The target is the Erythromycin biosynthesis protein CIII-like C-terminal domain-containing protein from Chloroflexota bacterium.

Target sequence: MPWLDHMESTSAAGYVRHDLLLPRCAAVVTHGGAGTMLAALGCGLPMLTIPQGADQYLNAEICARRGVGRTLLTEQVTPTAVREEVGRLLDDPGYRAAASEVAAEIAAMPAADDVVPALEALAAG

Starting minibinder sequence: SDDDDDDFGEFLLPVPFDEELLDEGGWDLAVVPVPKSEREEAIKIRDKELDKYMKGYPNYELIKEIFEDFDKNN

Backbone model:
């Protein structure tokens, strides 16, 4: 698989490139950082959020309200719970459909580097 | 029969997502569909990346257990 070959070649640089990985994903599991969340939503990906503090709880609520994600609280985290929640994201096509709609909204936004206005626009919709 | 070697199915591979989160205690993951014919090689590559960048950080064992649970159950 080309992404595996490319991923191996970039491991010497110490990271996996978001622009190559995200388009090949089915879902993302994230604590809910705004940058990561917007990158995944821009690729039309549903997500499992595991908020641990600060703006992460708000970001998780935005995902739930838009129908693009599910939330697992820190005290609920087990390997089985993570796998089962990802399974629910993938088994219901509604999550991917909603994420695709949000991706179109992000693509229509002005080309701004500011994460806060983008999140506020998604929350108002 | 769904886990047979007929090469038509996909395996869901969890991988570490963005190594820069390690200094902040992060453990974000990506879930990637991979052809079942590539399962063993894909797991090998993922585990090499996990060990290279996360061994010794607080969440390493949790992430390893998550990966193993996925690997056993899909």
């Amino acid at each position: 698989m080309p992404w595996l070959d490319h991923m191996e070649s970039t491991s010497a640089a110490g990271y996996v490139r978001h622009d190559l990985l995200l388009p090949r994903c089915a879902a993302v599991v994230t604590h809910g950082g705004a940058g990561t969340m917007l990158a995944a939503l821009g690729c039309g990906l549903p997500m499992l959020t595991i908020p641990q503090g600060a703006d992460q709880y708000l970001n998780a609520e935005i995902c739930a309200r838009r129908g693009v994600g599910r939330t697992l609280l820190t005290e609920q985290v087990t390997p089985t719970a993570v796998r089962e929640e990802v399974g629910r994201l993938l088994d219901d096509p509604g999550y991917r459909a909603a994420a695709s709609e949000v991706a179109a909204e992000i693509a229509a936004m002005p080309a701004a580097d500011d994460v806060v206005p983008a999140l506020e626009a998604l929350a108002a919709g | 029969s769904d886990d047979d070697d007929d090469d038509f199915g996909e395996f869901l591979l969890p991988v570490p997502f963005d190594e820069e989160l390690l200094d902040e205690g992060g453990w974000d993951l990506a879930v990637v569909p991979v052809p079942k014919s590539e399962r063993e090689e894909a797991i090998k590559i993922r585990d090499k990346e996990l060990d290279k960048y996360m061994k010794g950080y607080p969440n390493y064992e949790l992430i390893k257990e998550i990966f193993e649970d996925f690997d056993k159950n899909n």

Every structure and every effect on binding described here is a computed prediction, not a measurement.

Which better describes the variant with binder mutations V15A, V31H and L62V: a stronger binder than the starting design, or a weaker one?

Prediction: A far weaker one, so the starting design remains the baseline. The binder's V31 sits in its second strand, pairing with the backbone of target A26 and A27 and resting against target V86. A polar histidine may fit that hydrophobic spot poorly, but the variant cannot be placed reliably on the target, and no single mutation can be blamed.

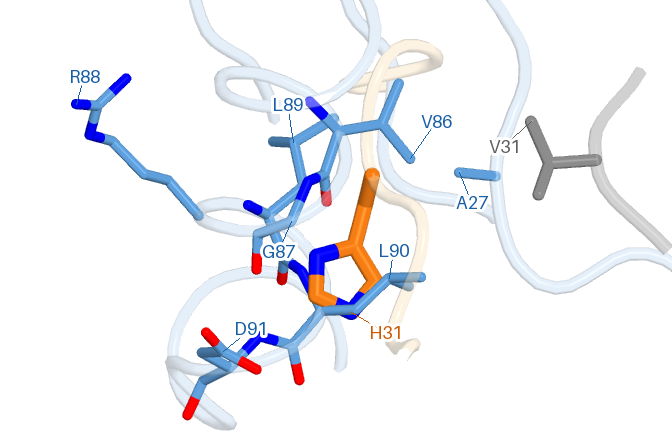
V31H overlaid on the earlier pose, with the old side chain gray, the new one orange, and target residues including A27, V86 and L90 blue. These views use one predicted model apiece and draw its polar contacts as dashes; the text goes by what most predictions agree on, which may be fewer bonds.

Do V15P, D18G, W27I and E61S leave binding unchanged?

Prediction: No, binding drops sharply, and the baseline stands. In the binder's loops, V15 originally touches target L21, while W27 lies against target H31, I50 and V77. Binder D18 and E61 have little or no contact to lose. The variant has no dependable pose, so the cause stays open.

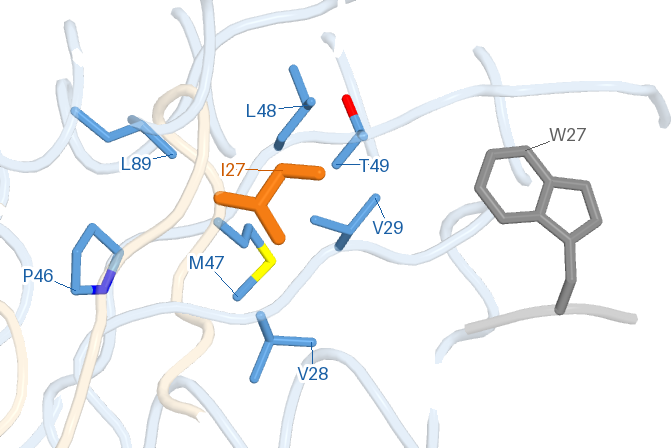
W27I overlaid on the earlier pose, with target V28, V29, M47 and L48.

Suppose someone swaps in D28M, P33A, Y53F and F70M. Is that an upgrade for binding?

Prediction: No, a large downgrade, and the mutations are dropped. Methionine at binder position 28 still touches target T30 but loses aspartate's hydrogen bonds to T30 and the H31 backbone. Binder A33 gives up target C25 and A26, and M70, in the third helix, no longer reaches target V86. Both polar and hydrophobic losses may contribute.

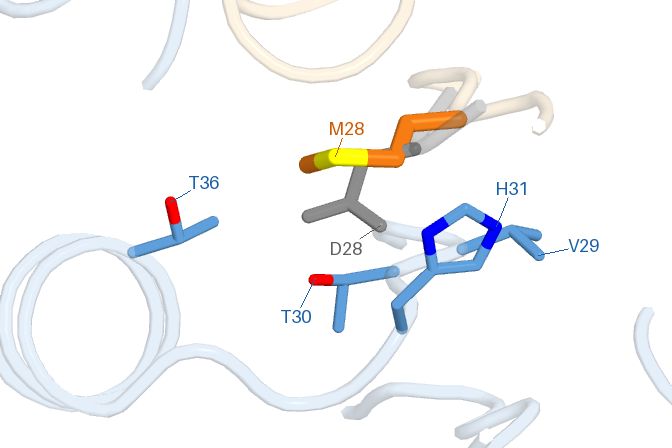
D28M with target V29, T30, H31 and T36.

Is the variant with V15I, L29E, V34T and K52Q a weaker or stronger partner for the target?

Prediction: Much weaker, it appears, and the baseline stays. In the binder's second strand, L29 pairs with and leans on target V29, and V34 meets target W3. Putting a charge and a hydroxyl at these hydrophobic contacts is plausibly costly, though there is no trustworthy pose to confirm it.

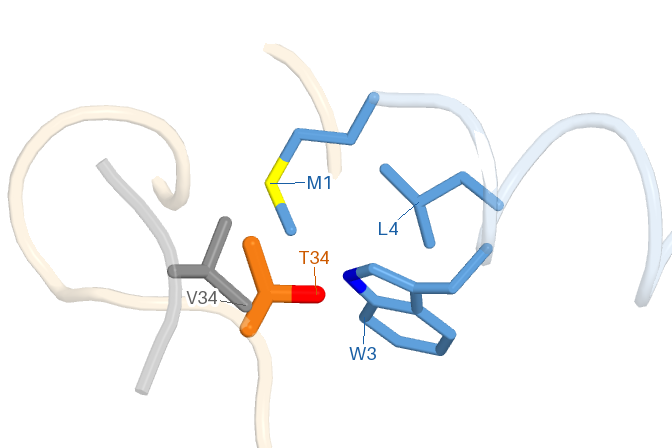
V34T superimposed on the earlier pose, with target M1, W3 and L4.

Could P33E, I66V and D69F weaken the interaction with the target?

Prediction: Yes, they likely weaken it greatly, and none is kept. In the baseline's third helix, I66 fits against target P79 and V82, and D69 forms a salt bridge with target R83. Valine is shorter, and phenylalanine cannot pair with a charge as aspartate does. P33E also brings an acid to the binder position facing target C25 and A26. Any of these could matter, as the variant finds no convincing placement.

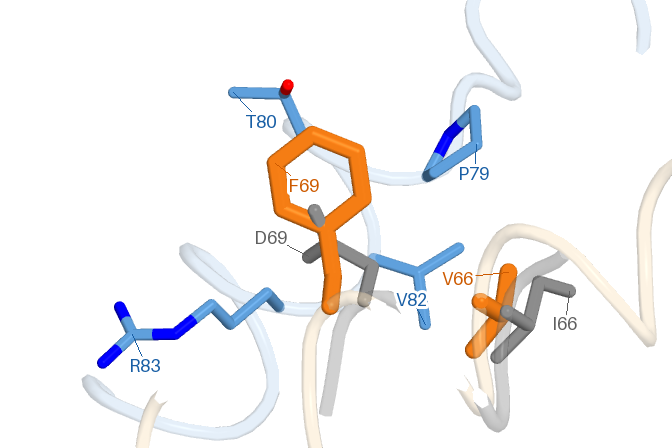
D69F and I66V with target P79, T80, V82 and R83.

Do F17I, D28Y, I45L and K48R strengthen how the binder holds onto the target?

Prediction: No, binding stays roughly where it was, and so does the baseline. Binder F17 covers target H18, L21, L22, V28 and T36, whereas isoleucine only grazes T36. The binder's new Y28 takes over much of that patch and hydrogen-bonds to target H18, while binder W27 loses target H31 and I50. One aromatic ring may be compensating for the removal of another.

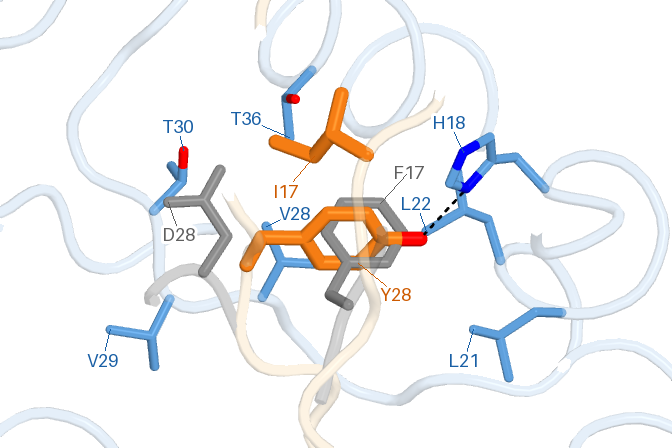
D28Y and F17I with target H18, L22, V28, T30 and T36.

Which better describes the variant with D2P, V15L and V32L: a stronger binder than the baseline, or a weaker one?

Prediction: A stronger one, and it becomes the baseline with all three mutations. In the binder's second strand, L32 keeps valine's contact with target W3 and also reaches R24 and C25. Binder L15 brushes the patch around target L21, P2 makes no lasting contact, and D28 gains a hydrogen bond to target T36. Leucine's longer reach may help, though no mutation is tested alone.

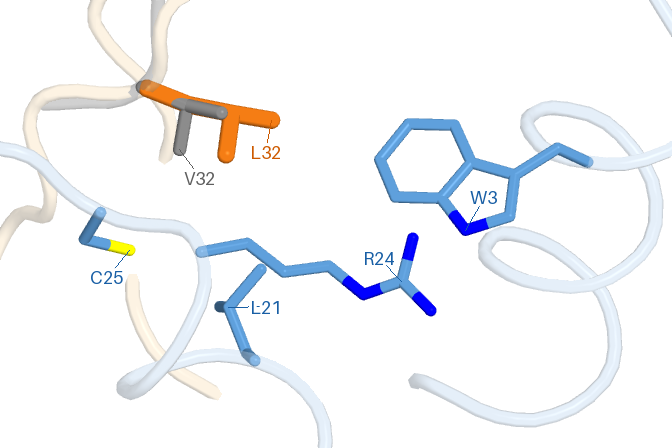
V32L with target W3, L21, R24 and C25.

Do L15A, V31A and P33F leave binding unchanged?

Prediction: No, binding falls steeply, and the baseline holds. Binder A31 preserves the backbone pairing with target A26 and A27 but loses target V86. Binder F33 retains target A26 without C25, and A15 only skims target L21. This suggests that strand pairing needs side-chain packing to support it.

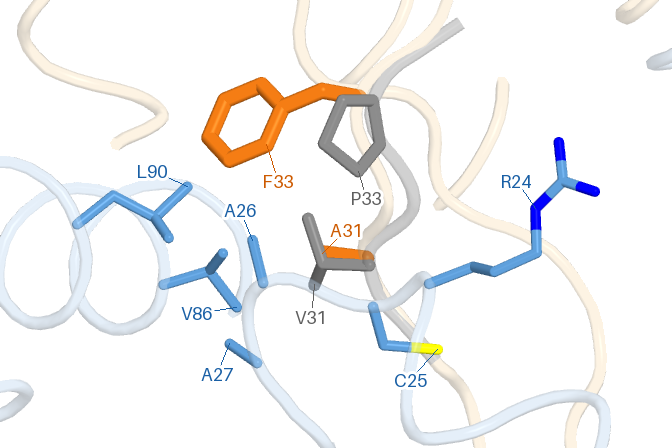
V31A and P33F with target C25, A26, A27 and V86.

Suppose L15S, D28F and E38L go in. Is that an upgrade for binding?

Prediction: No, a substantial downgrade, so they are not carried forward. Binder F28 spreads over target H18, L22, V28, T30 and T36 but cannot make aspartate's hydrogen bonds. Binder S15 bonds to target H18, and position 38 shifts from target M1 to L4. Tyrosine at 28 is tolerated in an earlier variant, so a polar group may matter there, although the accompanying mutations differ.

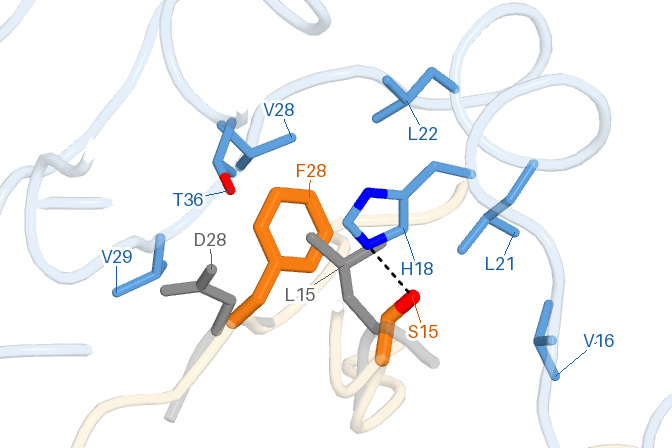
D28F and L15S with target H18, L21, L22, V28 and T36.

Is the variant with L13I, L15T, P16Q and I45F a weaker or stronger partner for the target?

Prediction: Apparently neither, and the baseline is retained. In the binder's second helix, the larger F45 extends from target L4 to M7 and E8, while binder I13 adds target W3. In the loop, binder T15 rests on target L21, but Q16 loses proline's packing against target G14, R17 and H18. The gains and losses may cancel.

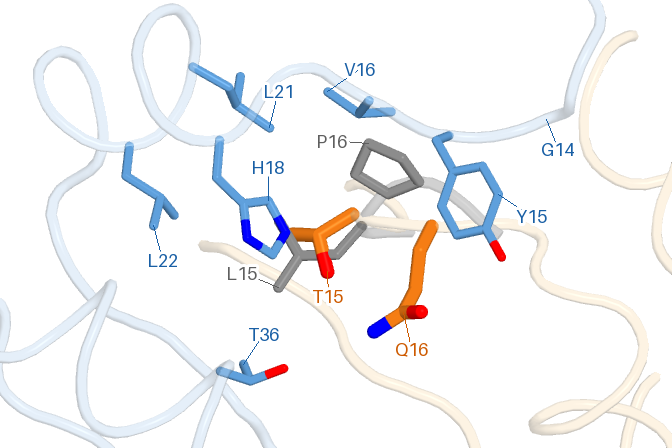
L15T and P16Q with target G14, Y15, V16, H18 and L21.

Could W27F, P33V, F70M and N74D weaken the interaction with the target?

Prediction: Yes, probably by a wide margin, leaving the baseline in place. Binder F27 still meets target H31 and I50 but lacks tryptophan's side-chain hydrogen bond. Binder V33 loses target C25 and gains a backbone bond to R24. Once again, binder M70 misses target V86, which hints that phenylalanine's ring is useful there.

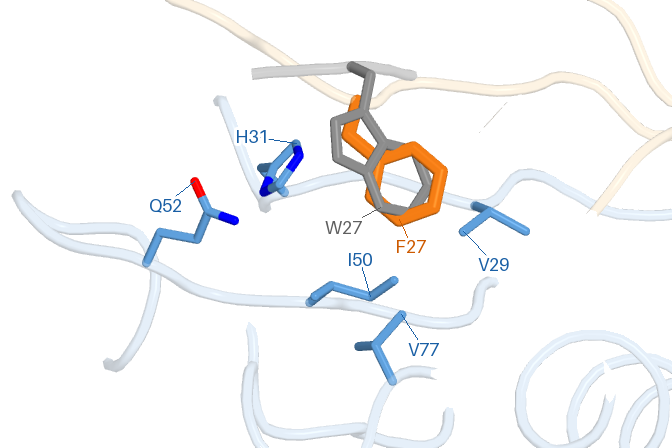
W27F with target V29, H31, I50, Q52 and V77.

Do W27V, V34I and E41K strengthen the binder's hold on the target?

Prediction: No, binding stays about level, and the baseline is unchanged. The small V27 in the binder's loop gives up target I50 and most contact with H31. Meanwhile, binder I34 reaches target M1 and W3, and K41 forms a salt bridge with target D5. Either these additions offset the loss, or the tryptophan matters less than its contacts suggest.

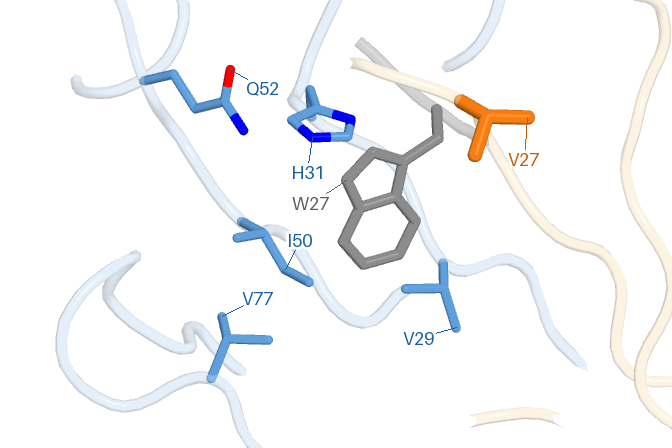
W27V with target V29, H31, I50, Q52 and V77.

Which better describes the variant with L15W, D28K, L32Q and E41H: a stronger binder than the baseline, or a weaker one?

Prediction: A much weaker one, and it is set aside. D28K reverses the charge of a binder residue that hydrogen-bonds to target T30, T36 and the H31 backbone. L32Q puts a polar amide where leucine lies against target W3, R24 and C25. Both are plausible causes, but the variant's placement is too uncertain to tell.

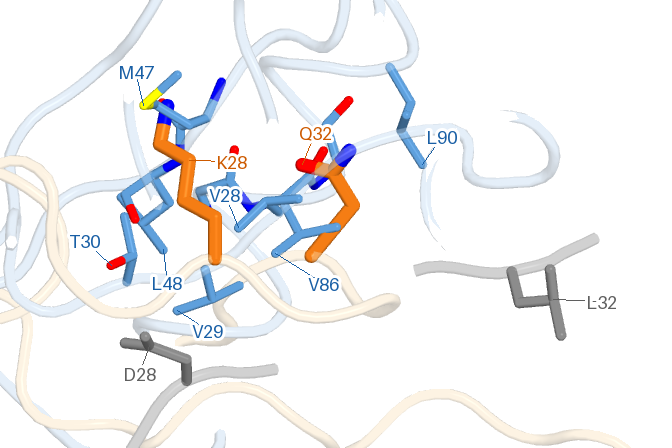
D28K and L32Q overlaid on the earlier pose, with target V28, V29, T30 and V86.

Do P16E, G26F, V34I and E49Y leave binding unchanged?

Prediction: No, binding goes up, and all four mutations enter the baseline. Binder F26 lays a ring against target H31 and Q52, which glycine hardly touches, and neighbouring G25 gains a backbone hydrogen bond to target Q52. E49Y removes a negative charge near target E8, replacing a likely repulsion with a hydrogen bond and packing against target M7. Binder I34 meets target W3, and position 16 moves to target V16. The credit belongs to the set.

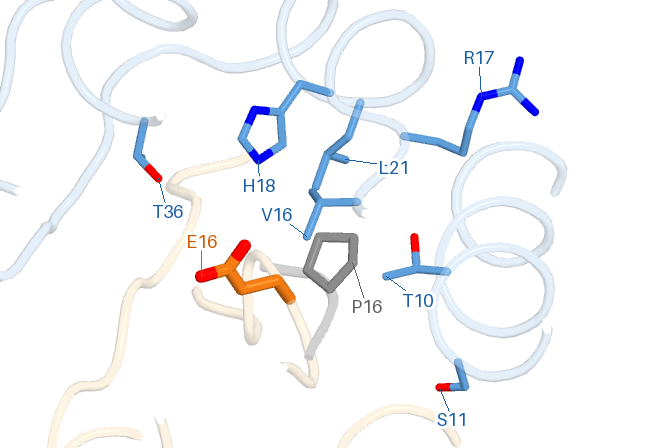
P16E with target V16, R17, H18 and L21.

Suppose someone introduces F26N, P33Y, Y49V and N73W. Is that an upgrade for binding?

Prediction: No, more of a wash, and the baseline stays. Binder N26 keeps target H31 and hydrogen-bonds to Q56, while binder V49 keeps target M7 without restoring a charge near E8. Binder Y33 still touches target A26, and W73 target R83. Aromatic rings therefore seem optional at binder positions 26 and 49, as does proline at 33.

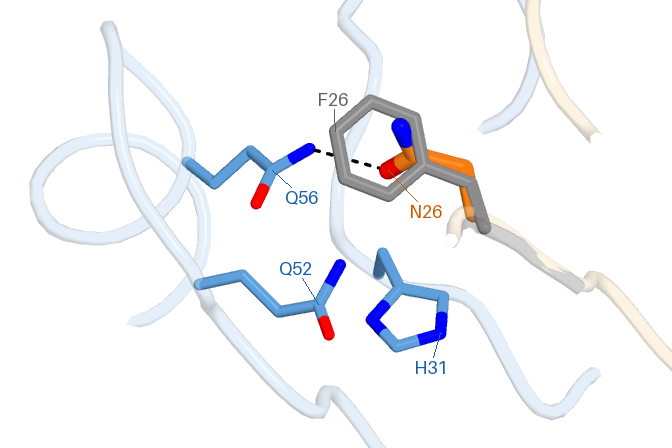
F26N with target H31, Q52 and Q56.

Is the variant with F11L, F26I and L32V a weaker or stronger partner for the target?

Prediction: Neither, it seems, so the baseline is kept. Binder L11 loses target W3, I26 holds target H31 but not Q52, and V32 keeps target W3 and R24 while releasing L21 and C25. The contacts do not explain why these losses are tolerated, and the result cautions against crediting leucine 32 alone for the earlier gain.

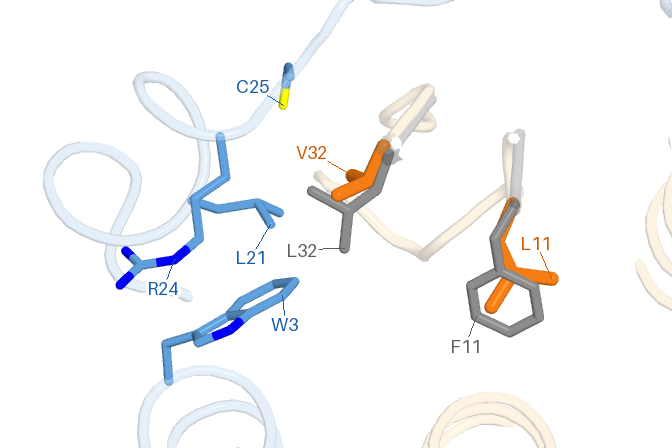
L32V and F11L with target W3, L21, R24 and C25.

Which design comes out best overall?

It is the starting design plus D2P, V15L, P16E, G26F, V32L, V34I and E49Y. It is predicted to bind far better than the start, with a confidently modelled interface.

Final sequence: SPDDDDDFGEFLLPLEFDEELLDEGFWDLAVLPIPKSEREEAIKIRDKYLDKYMKGYPNYELIKEIFEDFDKNN

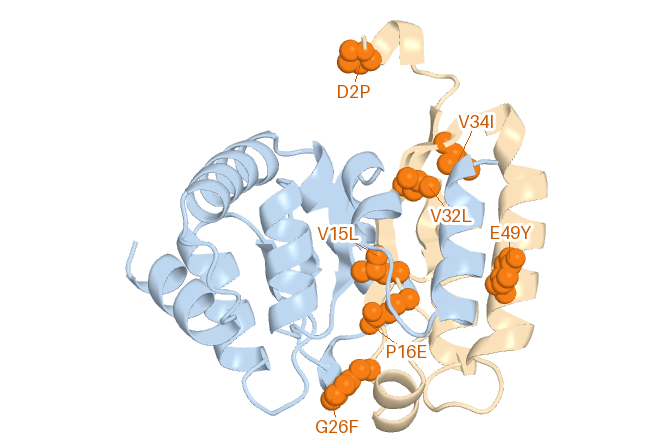
The whole final complex, with the target pale blue, the binder pale orange, and side chains that differ from the start as orange spheres.

What does this target want from a binder?

The predictions favor a binder strand that pairs with target A26, A27 and V29 through hydrophobic L29 and V31. Binder V31 and F70 both reach target V86, and each variant seen to lose either contact is predicted to bind far worse. Binder position 28 appears to suit a hydrogen-bonding side chain, with aspartate retained and tyrosine tolerated. In the binder's third helix, I66 covers target P79 and V82, and acidic D69 pairs with target R83.

Around this core, the predictions favor aliphatic residues at binder positions 32 and 34 against target W3, a side chain at 26 that reaches target H31, and an uncharged residue at 49 beside target M7 and E8. They disfavor polar or charged replacements at binder positions 29, 31 and 32, alanine at 31, lysine or purely hydrophobic residues at 28, and methionine at 70. Because every variant combines mutations, each of these preferences is an inference.